The binder covers a largely helical face of its target, the cyclic di-GMP receptor atypical PilZ domain-containing protein from *Sedimenticola*. This face combines a greasy strip of leucine, valine, methionine and phenylalanine side chains with a fringe of charged residues. The complexes described here are computer models, and each verdict on binding is read from those models and their interface scores, not from an experiment.

Target sequence: MRERSSGVSYQGKMMIAWCDASNTVSADLTNLNERNARLLKALLLSQESHRDLSEETSDLMRVEAKLDLLLDMVSQFLQQQSQASVEADVVLWSEGISWSVLTNPLPGNNQRLWLSLYIDADLTQPLKLLVQVTAVHQRHGRTEVEAEFIGLDEQVMDLLGKFVFRQHRRFIAQQKALKRMDAE

Starting binder sequence: HLPNLSRSERKEIIKFLDEALDDLIRILAAWPKNPDGVDIDEFYEVLLTLAEVRFVFRLVRENAERQRQ

Structure prediction before any mutation:
């Protein structure tokens, strides 16, 4: 497992799917990087706090909800043609990922995989990531898979790092809020 | 650089987006449950339209937020 730099990682439950990628040539990654960047940009923009519920804000929220519904409907068609996703305990950092599941079959060490990662419950489109498995461990009836990203361009790496950093800050803020409630 | 939009202009664009999304919802709701029956060209046209709606929505939201300063 790659050691996390400065403790900046996201830990949580995500829907994930994978399949073998041994036939993939690295030159085909340009369109994938562009798609992943668009999704990450949309996610980062959508995470801004709502400030009040003016008529305009309410209208924008309604339009956004319909947009999210349509994206979910499209995603359902795509998932019917792909491998079923499963919920996993995920640790995500800018250069890699680990996940823990009960499901077999297991990926092999050094195997290349296409990974579909649903990084937000409200987004219906997964990130599509090429990874190389670096370790597989079995512990307490669960399989823990560690992998490194392959072929991310600089923009995707930056956006993913920003996502991870924001999730880390949200976790810290949540822990501080819980401590204040307990002290009262 | 985003263009400045009046509140009235944003309201018109938001209404257009709302109506376009209703149309897309009706189209997708009429699709068969099994993807085999969906025309691939129609599927890609829906994706393109959805991407365009998303882009315009983002511009309007950013414009609205900028004008709250």
């Amino acid at each position: 497992m790659r050691e996390r730099s400065s403790g900046v990682s996201y830990q949580g439950k995500m829907m994930i799917a994978w399949c073998d990628a041994s036939n993939t040539v690295s030159a085909d990654l340009t369109n994938l990087n562009e798609r992943n960047a668009r999704l990450l940009k949309a996610l980062l923009l959508s995470q801004e706090s709502h400030r009040d519920l003016s008529e305009e804000t309410s209208d924008l929220m309604r339009v956004e909800a319909k947009l999210d519904l349509l994206l979910d409907m499209v995603s359902q068609f795509l998932q019917q043609q792909s491998q079923a996703s499963v919920e996993a305990d995920v640790v995500l950092w800018s250069e890699g990922i680990s996940w823990s599941v009960l499901t077999n079959p297991l990926p092999g060490n050094n195997q290349r995989l296409w990974l579909s990662l649903y990084i937000d419950a409200d987004l219906t489109q997964p990130l599509k990531l090429l990874v190389q498995v670096t370790a597989v461990h079995q512990r307490h009836g669960r399989t823990e898979v560690e992998a490194e990203f392959i072929g991310l361009d600089e923009q995707v790496m930056d956006l993913l790092g920003k996502f991870v950093f924001r999730q880390h800050r949200r976790f810290i803020a949540q822990q501080k809020a819980l401590k204040r409630m307990d002290a009262e | 650089h985003l263009p400045n939009l009046s509140r009235s202009e944003r309201k018109e664009i938001i209404k257009f987006l709302d109506e376009a999304l209703d149309d897309l919802i009706r189209i997708l709701a009429a699709w068969p449950k099994n993807p085999d029956g969906v025309d691939i060209d129609e599927f890609y046209e829906v994706l393109l339209t959805l991407a365009e709606v998303r882009f315009v929505f983002r511009l309007v939201r950013e414009n609205a937020e900028r004008q709250r300063q």

The binder, a 69-residue minibinder, presents two helices. In helix 1, Ile14, Leu21, Leu24, Ile25, Leu28 and Trp31 follow the target's greasy strip from Leu60 to Phe77, while Arg10, Asp18 and Asp22 pair with the target's Glu56, Arg62 and Lys66. In helix 2, Phe43, Leu47, Leu50 and Phe57 add further nonpolar contacts, and Arg61 forms a salt bridge with the target's Glu64. This design serves as the baseline for the first comparison.

## Candidate 1: Val46Phe

The replacement sits in binder helix 2, where Val46 makes no steady contact with the target. Mutant Val46Phe; the target binding is predicted to be enhanced. Phe46 now packs against the target's Val74, and the binder's Leu28 also gains contact with Phe77. A likely reason is size: the larger aromatic side chain can reach a nonpolar surface that valine leaves uncovered. Val46Phe is carried forward into the new baseline.

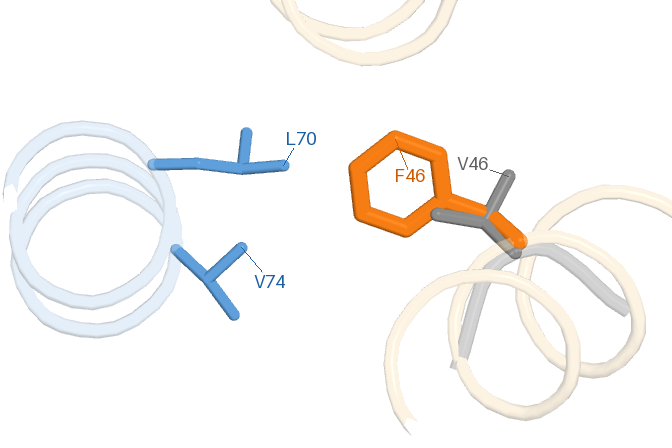
Val46Phe beside target residues Leu70 and Val74, with the old side chain in gray, the new one in orange and the target's residues in blue. Dashes in these pictures mark polar contacts in a single prediction; a bond that most other predictions lack is treated as absent in the text.

## Candidate 2: Trp31Phe/Pro32Asn

Both replacements lie near the end of binder helix 1. Trp31 packs on the target's Phe77, and Pro32 only grazes that same residue. For Trp31Phe/Pro32Asn, the model expects binding to rise. Phe31 keeps the contact with Phe77, while Asn32 packs on Phe77 and Thr124 and hydrogen-bonds to Thr124, which lies in a target loop. The binder's Leu28 gains Leu70, but Pro35 loses its contacts with Phe77 and Gln80. The polar asparagine plausibly suits the threonine, although the two replacements are not tested apart. Both enter the baseline.

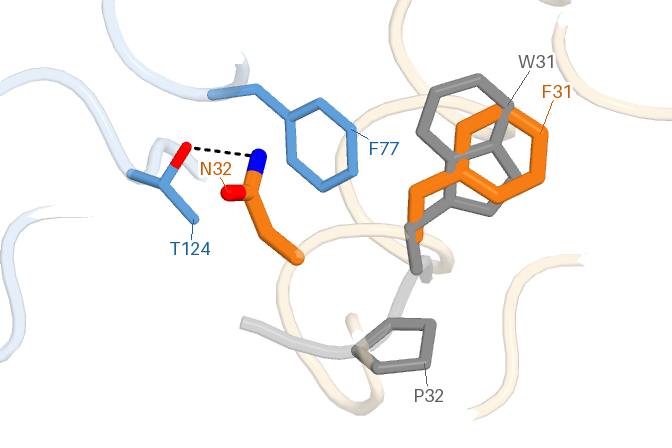
Trp31Phe and Pro32Asn beside target residues Phe77 and Thr124.

## Candidate 3: Arg7His

Arg7, near the start of binder helix 1, makes only marginal contact with the target's Glu56. In simulations of the complex with the target, the Arg7His variant is predicted to bind about as favorably as the baseline. His7 does pack on Glu56, but this closer contact brings no clear predicted gain, perhaps because the arginine it replaces contributes little. The baseline keeps Arg7.

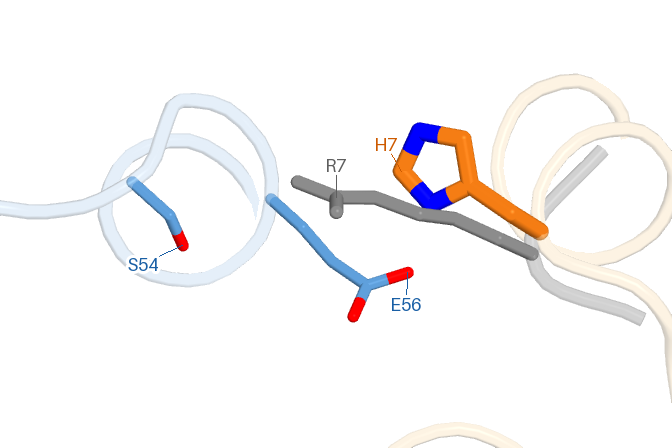
Arg7His beside target residues Ser54 and Glu56.

## Candidate 4: Phe57Met

Phe57, in binder helix 2, packs on the target's Leu60, Val63, Glu64 and Leu67. The Phe57Met variant's affinity for the target is estimated to be lower than that of the baseline. Met57 still touches Val63, Glu64 and Leu67 but no longer Leu60, while the binder's Arg54 gains Leu71. Losing the aromatic ring's broad nonpolar surface may account for the predicted drop. Phe57 stays.

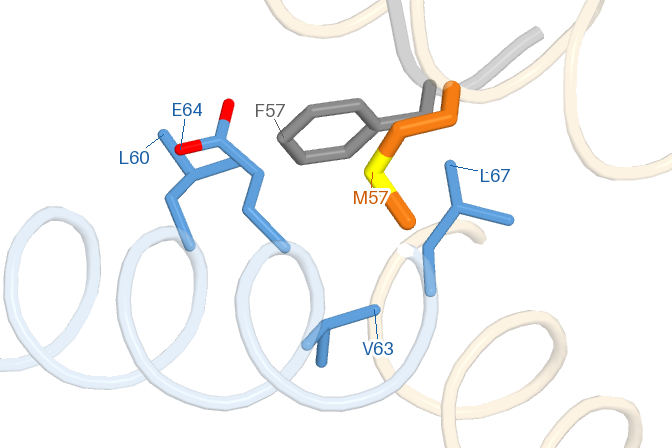
Phe57Met beside target residues Leu60, Val63, Glu64 and Leu67.

## Candidate 5: Ile14Met/Leu21Trp/Phe57Trp

Three replacements arrive together. In helix 1 of the binder, Ile14 packs on the target's Asp59 and Leu60, and Leu21 on Val63, Lys66 and Leu67. In helix 2, Phe57 covers Leu60, Val63, Glu64 and Leu67. With Ile14Met/Leu21Trp/Phe57Trp applied, binding to the target is presumably reduced, and by a large margin. The model cannot place any of the three new side chains reliably, so their contacts cannot be read. Two added tryptophans may be too bulky for a surface already closely packed, but the combination does not show which replacement does the damage. None is kept.

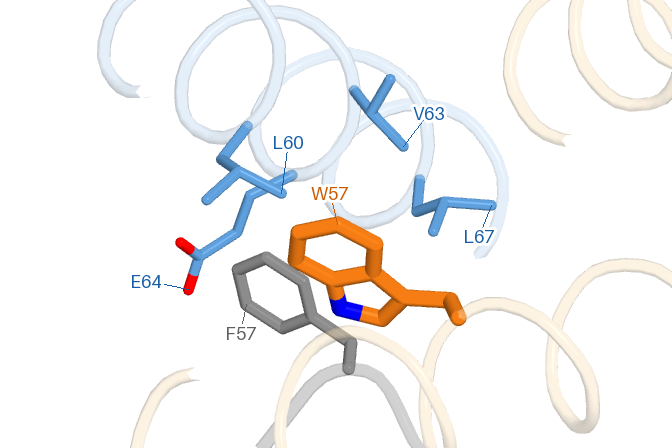
Phe57Trp beside target residues Leu60, Val63, Glu64 and Leu67.

## Candidate 6: Arg7Lys

This replacement returns to position 7 of the binder, where Arg7 has only a faint contact with the target's Glu56. Mutant Arg7Lys; the target binding is predicted to be preserved. Lys7 touches Glu56 just as lightly, and the binder's Leu17 gains contact with Val63. Since lysine retains the positive charge, little change at this marginal contact is unsurprising. Arg7 remains in the baseline.

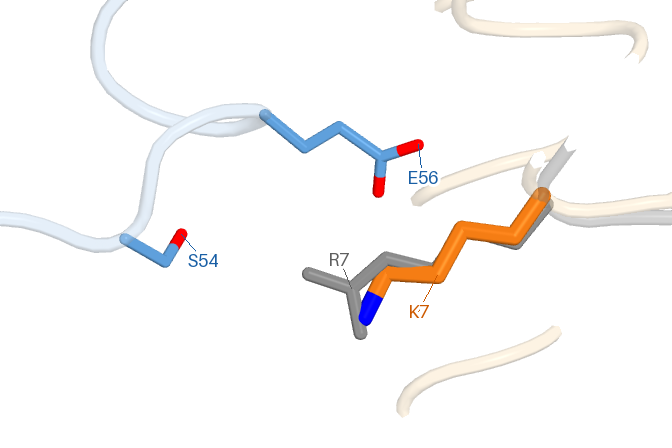
Arg7Lys beside target residues Ser54 and Glu56.

## Candidate 7: Ala29Asn

Ala29, in binder helix 1, comes only slightly into contact with Asp122 in the target's loop. For Ala29Asn, the model expects binding to rise. The side chain of Asn29 hydrogen-bonds to the backbone of Asp122 and Thr124, and Asn29 also packs on Thr124 and hydrogen-bonds to it. The binder's Lys33 gains contact with Thr124 as well. Asparagine probably helps because its polar side chain can hydrogen-bond where alanine's cannot. Ala29Asn joins the baseline.

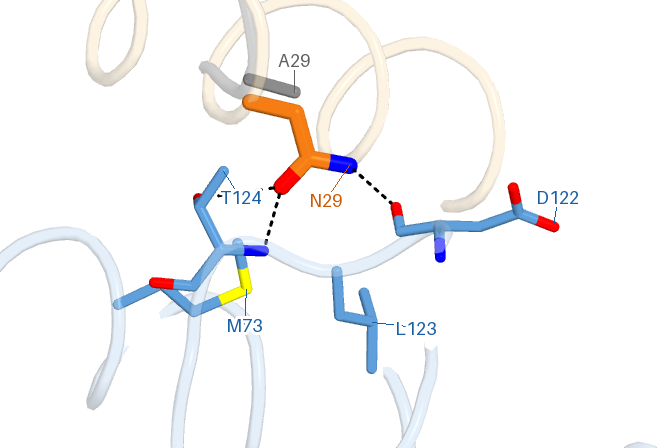
Ala29Asn beside target residues Met73, Asp122, Leu123 and Thr124.

## Candidate 8: Leu28Ile/Lys33Arg/Arg54Phe

In binder helix 1, Leu28 packs on the target's Leu70, Met73, Val74 and Phe77, and Lys33 packs on Thr124. In helix 2, Arg54 packs on Leu67. In simulations of the complex with the target, the Leu28Ile/Lys33Arg/Arg54Phe variant is predicted to bind more favorably than the baseline. All three new side chains keep the contacts of their predecessors, and the binder's Asn32 regains contact with Phe77. Phenylalanine is a natural chemical match for the nonpolar Leu67, but the predicted gain belongs to the set and cannot be assigned to one member. All three replacements are carried forward.

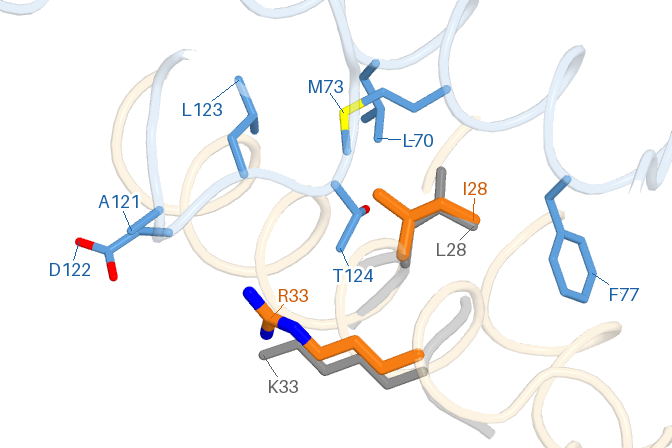
Leu28Ile and Lys33Arg beside target residues Leu70, Met73, Phe77, Ala121, Asp122, Leu123 and Thr124.

## Candidate 9: Ile14Ala/Phe57Leu

Ile14 packs on the target's Asp59 and Leu60 from binder helix 1, and Phe57 on Leu60, Val63, Glu64 and Leu67 from helix 2. The Ile14Ala/Phe57Leu variant's affinity for the target is estimated to be close to that of the baseline. Ala14 makes only light contact with Asp59, Leu60 and Val63, and Leu57 keeps just Val63 and Glu64. Both side chains are smaller, so the thinner contact is expected; the contacts do not explain why the prediction holds steady. The baseline is unchanged.

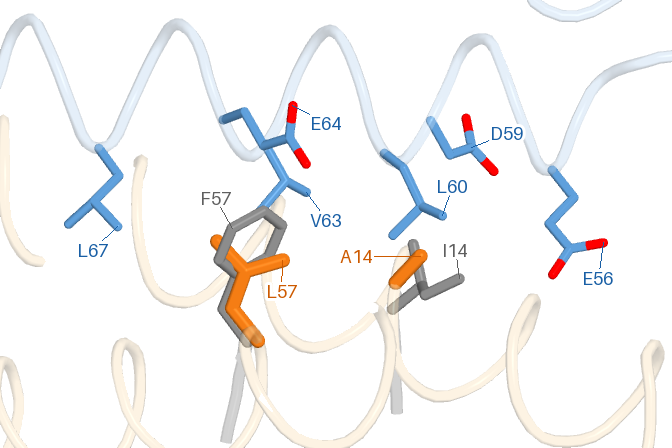
Ile14Ala and Phe57Leu beside target residues Glu56, Asp59, Leu60, Val63, Glu64 and Leu67.

## Candidate 10: Leu21Val

Leu21, in binder helix 1, packs on the target's Val63, Lys66 and Leu67. With Leu21Val applied, binding to the target is presumably maintained. Val21 keeps Lys66 and Leu67 but gives up Val63, while the binder's Phe54 gains Leu71. The shorter side chain remains nonpolar, which may be enough here. Leu21 stays.

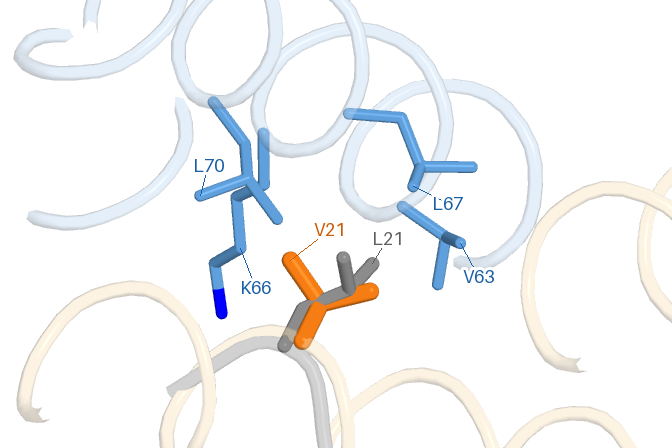
Leu21Val beside target residues Val63, Lys66, Leu67 and Leu70.

## Candidate 11: Ile25Met

Ile25, in binder helix 1, packs on the target's Leu70 and Met73. Mutant Ile25Met; the target binding is predicted to be diminished. Yet Met25 keeps both contacts and adds Leu69, the binder's Arg7 forms a salt bridge with Glu56, and Arg33 hydrogen-bonds to the backbone of Asp122. The contacts therefore do not explain the decline. One possibility is that the more flexible methionine pays a higher cost to settle into place. Ile25 is retained.

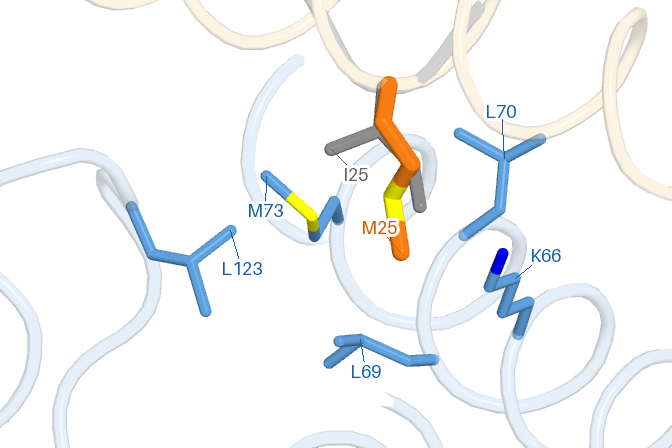
Ile25Met beside target residues Lys66, Leu69, Leu70, Met73 and Leu123.

## Candidate 12: Asp18Leu

Asp18, in binder helix 1, forms salt bridges with the target's Arg62 and Lys66 and packs on Val63. For Asp18Leu, the model expects binding to hold. Leu18 cannot form the salt bridges, but it packs on Arg62, Val63 and Lys66. Nonpolar contact may offset the lost charge pairing. The baseline keeps Asp18.

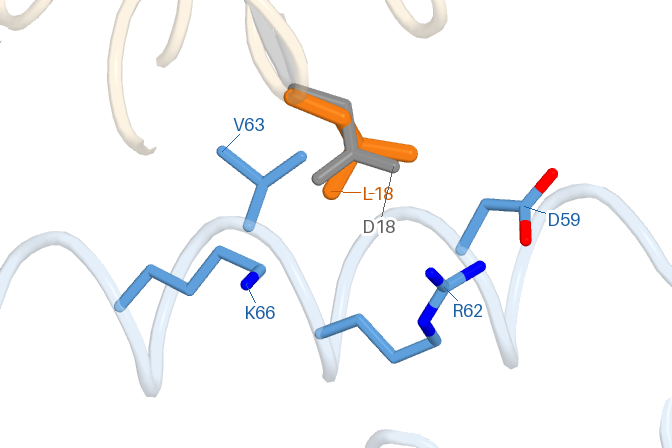
Asp18Leu beside target residues Asp59, Arg62, Val63 and Lys66.

## Candidate 13: Leu50Ile

Leu50, in binder helix 2, packs on the target's Leu70. In simulations of the complex with the target, the Leu50Ile variant is predicted to bind about as favorably as the baseline. Ile50 preserves the Leu70 contact, although the binder's Asn32 loses Phe77. The two side chains are similar in size and equally greasy, which fits the small effect. Leu50 stays.

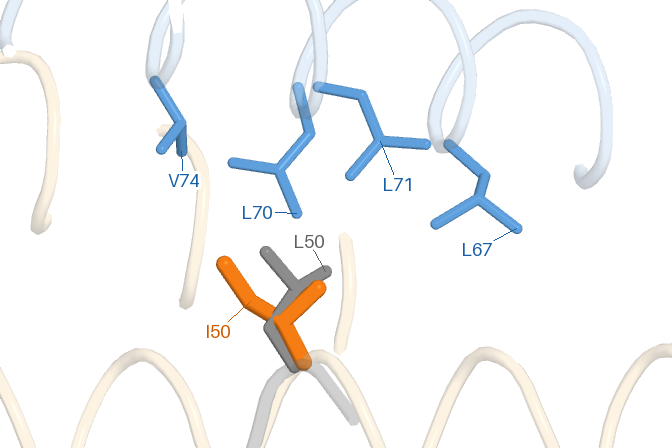
Leu50Ile beside target residues Leu67, Leu70, Leu71 and Val74.

## Candidate 14: Arg68Met

Arg68, near the end of binder helix 2, lightly touches the target's Thr57. The Arg68Met variant's affinity for the target is estimated to be close to that of the baseline. Met68 has only slight contact with Glu56 and Thr57. With so little interaction before or after, the loss of a positive charge seems to matter little. Arg68 remains.

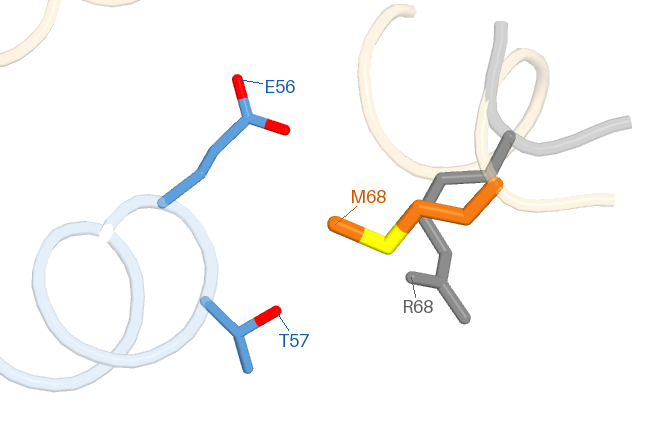
Arg68Met beside target residues Glu56 and Thr57.

## Candidate 15: Phe43Gly

Phe43, in binder helix 2, packs on the target's Phe77 and Leu78. With Phe43Gly applied, binding to the target is presumably maintained. Gly43 has no side chain to reach the target and makes no steady contact, so Phe43 appears to add little to the predicted binding despite its position. The baseline keeps Phe43.

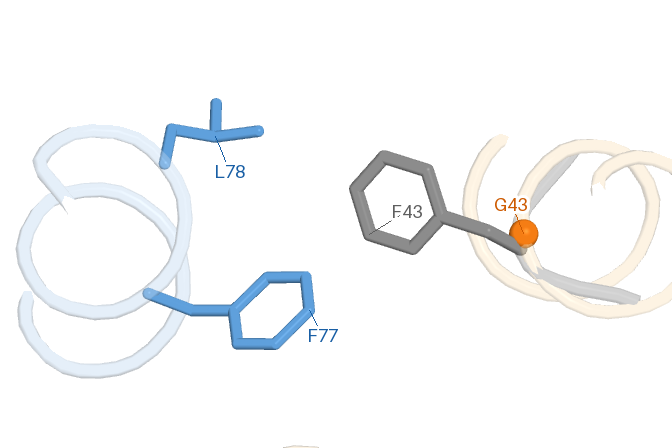
Phe43Gly beside target residues Phe77 and Leu78.

## The final design and what the target wants

The overall best is the baseline set by candidate 8, which is predicted to bind far better than the starting design. It carries Val46Phe, Trp31Phe, Pro32Asn, Ala29Asn, Leu28Ile, Lys33Arg and Arg54Phe.

Final binder sequence: HLPNLSRSERKEIIKFLDEALDDLIRIINAFNRNPDGVDIDEFYEFLLTLAEVFFVFRLVRENAERQRQ

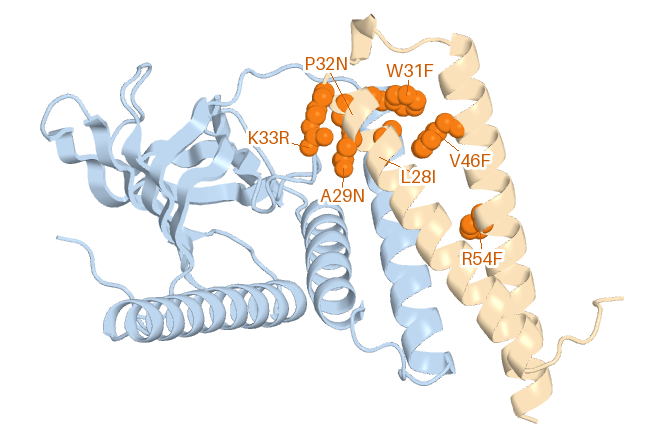
The whole final complex, with the target in pale blue, the binder in pale orange and the side chains that differ from the start as orange spheres.

The predictions favor a binder that lays nonpolar side chains along the target's strip from Leu60 to Phe77 and places polar ones beside the loop at Asp122 to Thr124. Asparagine at binder position 29 has the clearest support at the loop; Asn32 also fits there, though it was tested only alongside Trp31Phe. Phenylalanine at position 46 is favored over valine for reaching Val74.

Position 25 favors isoleucine over methionine. Position 57 favors phenylalanine over methionine, although leucine there is tolerated when paired with Ile14Ala. Phe54 is a reasonable partner for Leu67, but its support comes only from a combined change. Positions 7, 18, 21, 43, 50 and 68 each accept at least one replacement with little predicted effect, so a visible contact, even a salt bridge, is no proof of importance. The main thing to avoid is crowding the Leu60 to Leu67 region with several bulky changes at once, although which of them does the harm remains unresolved.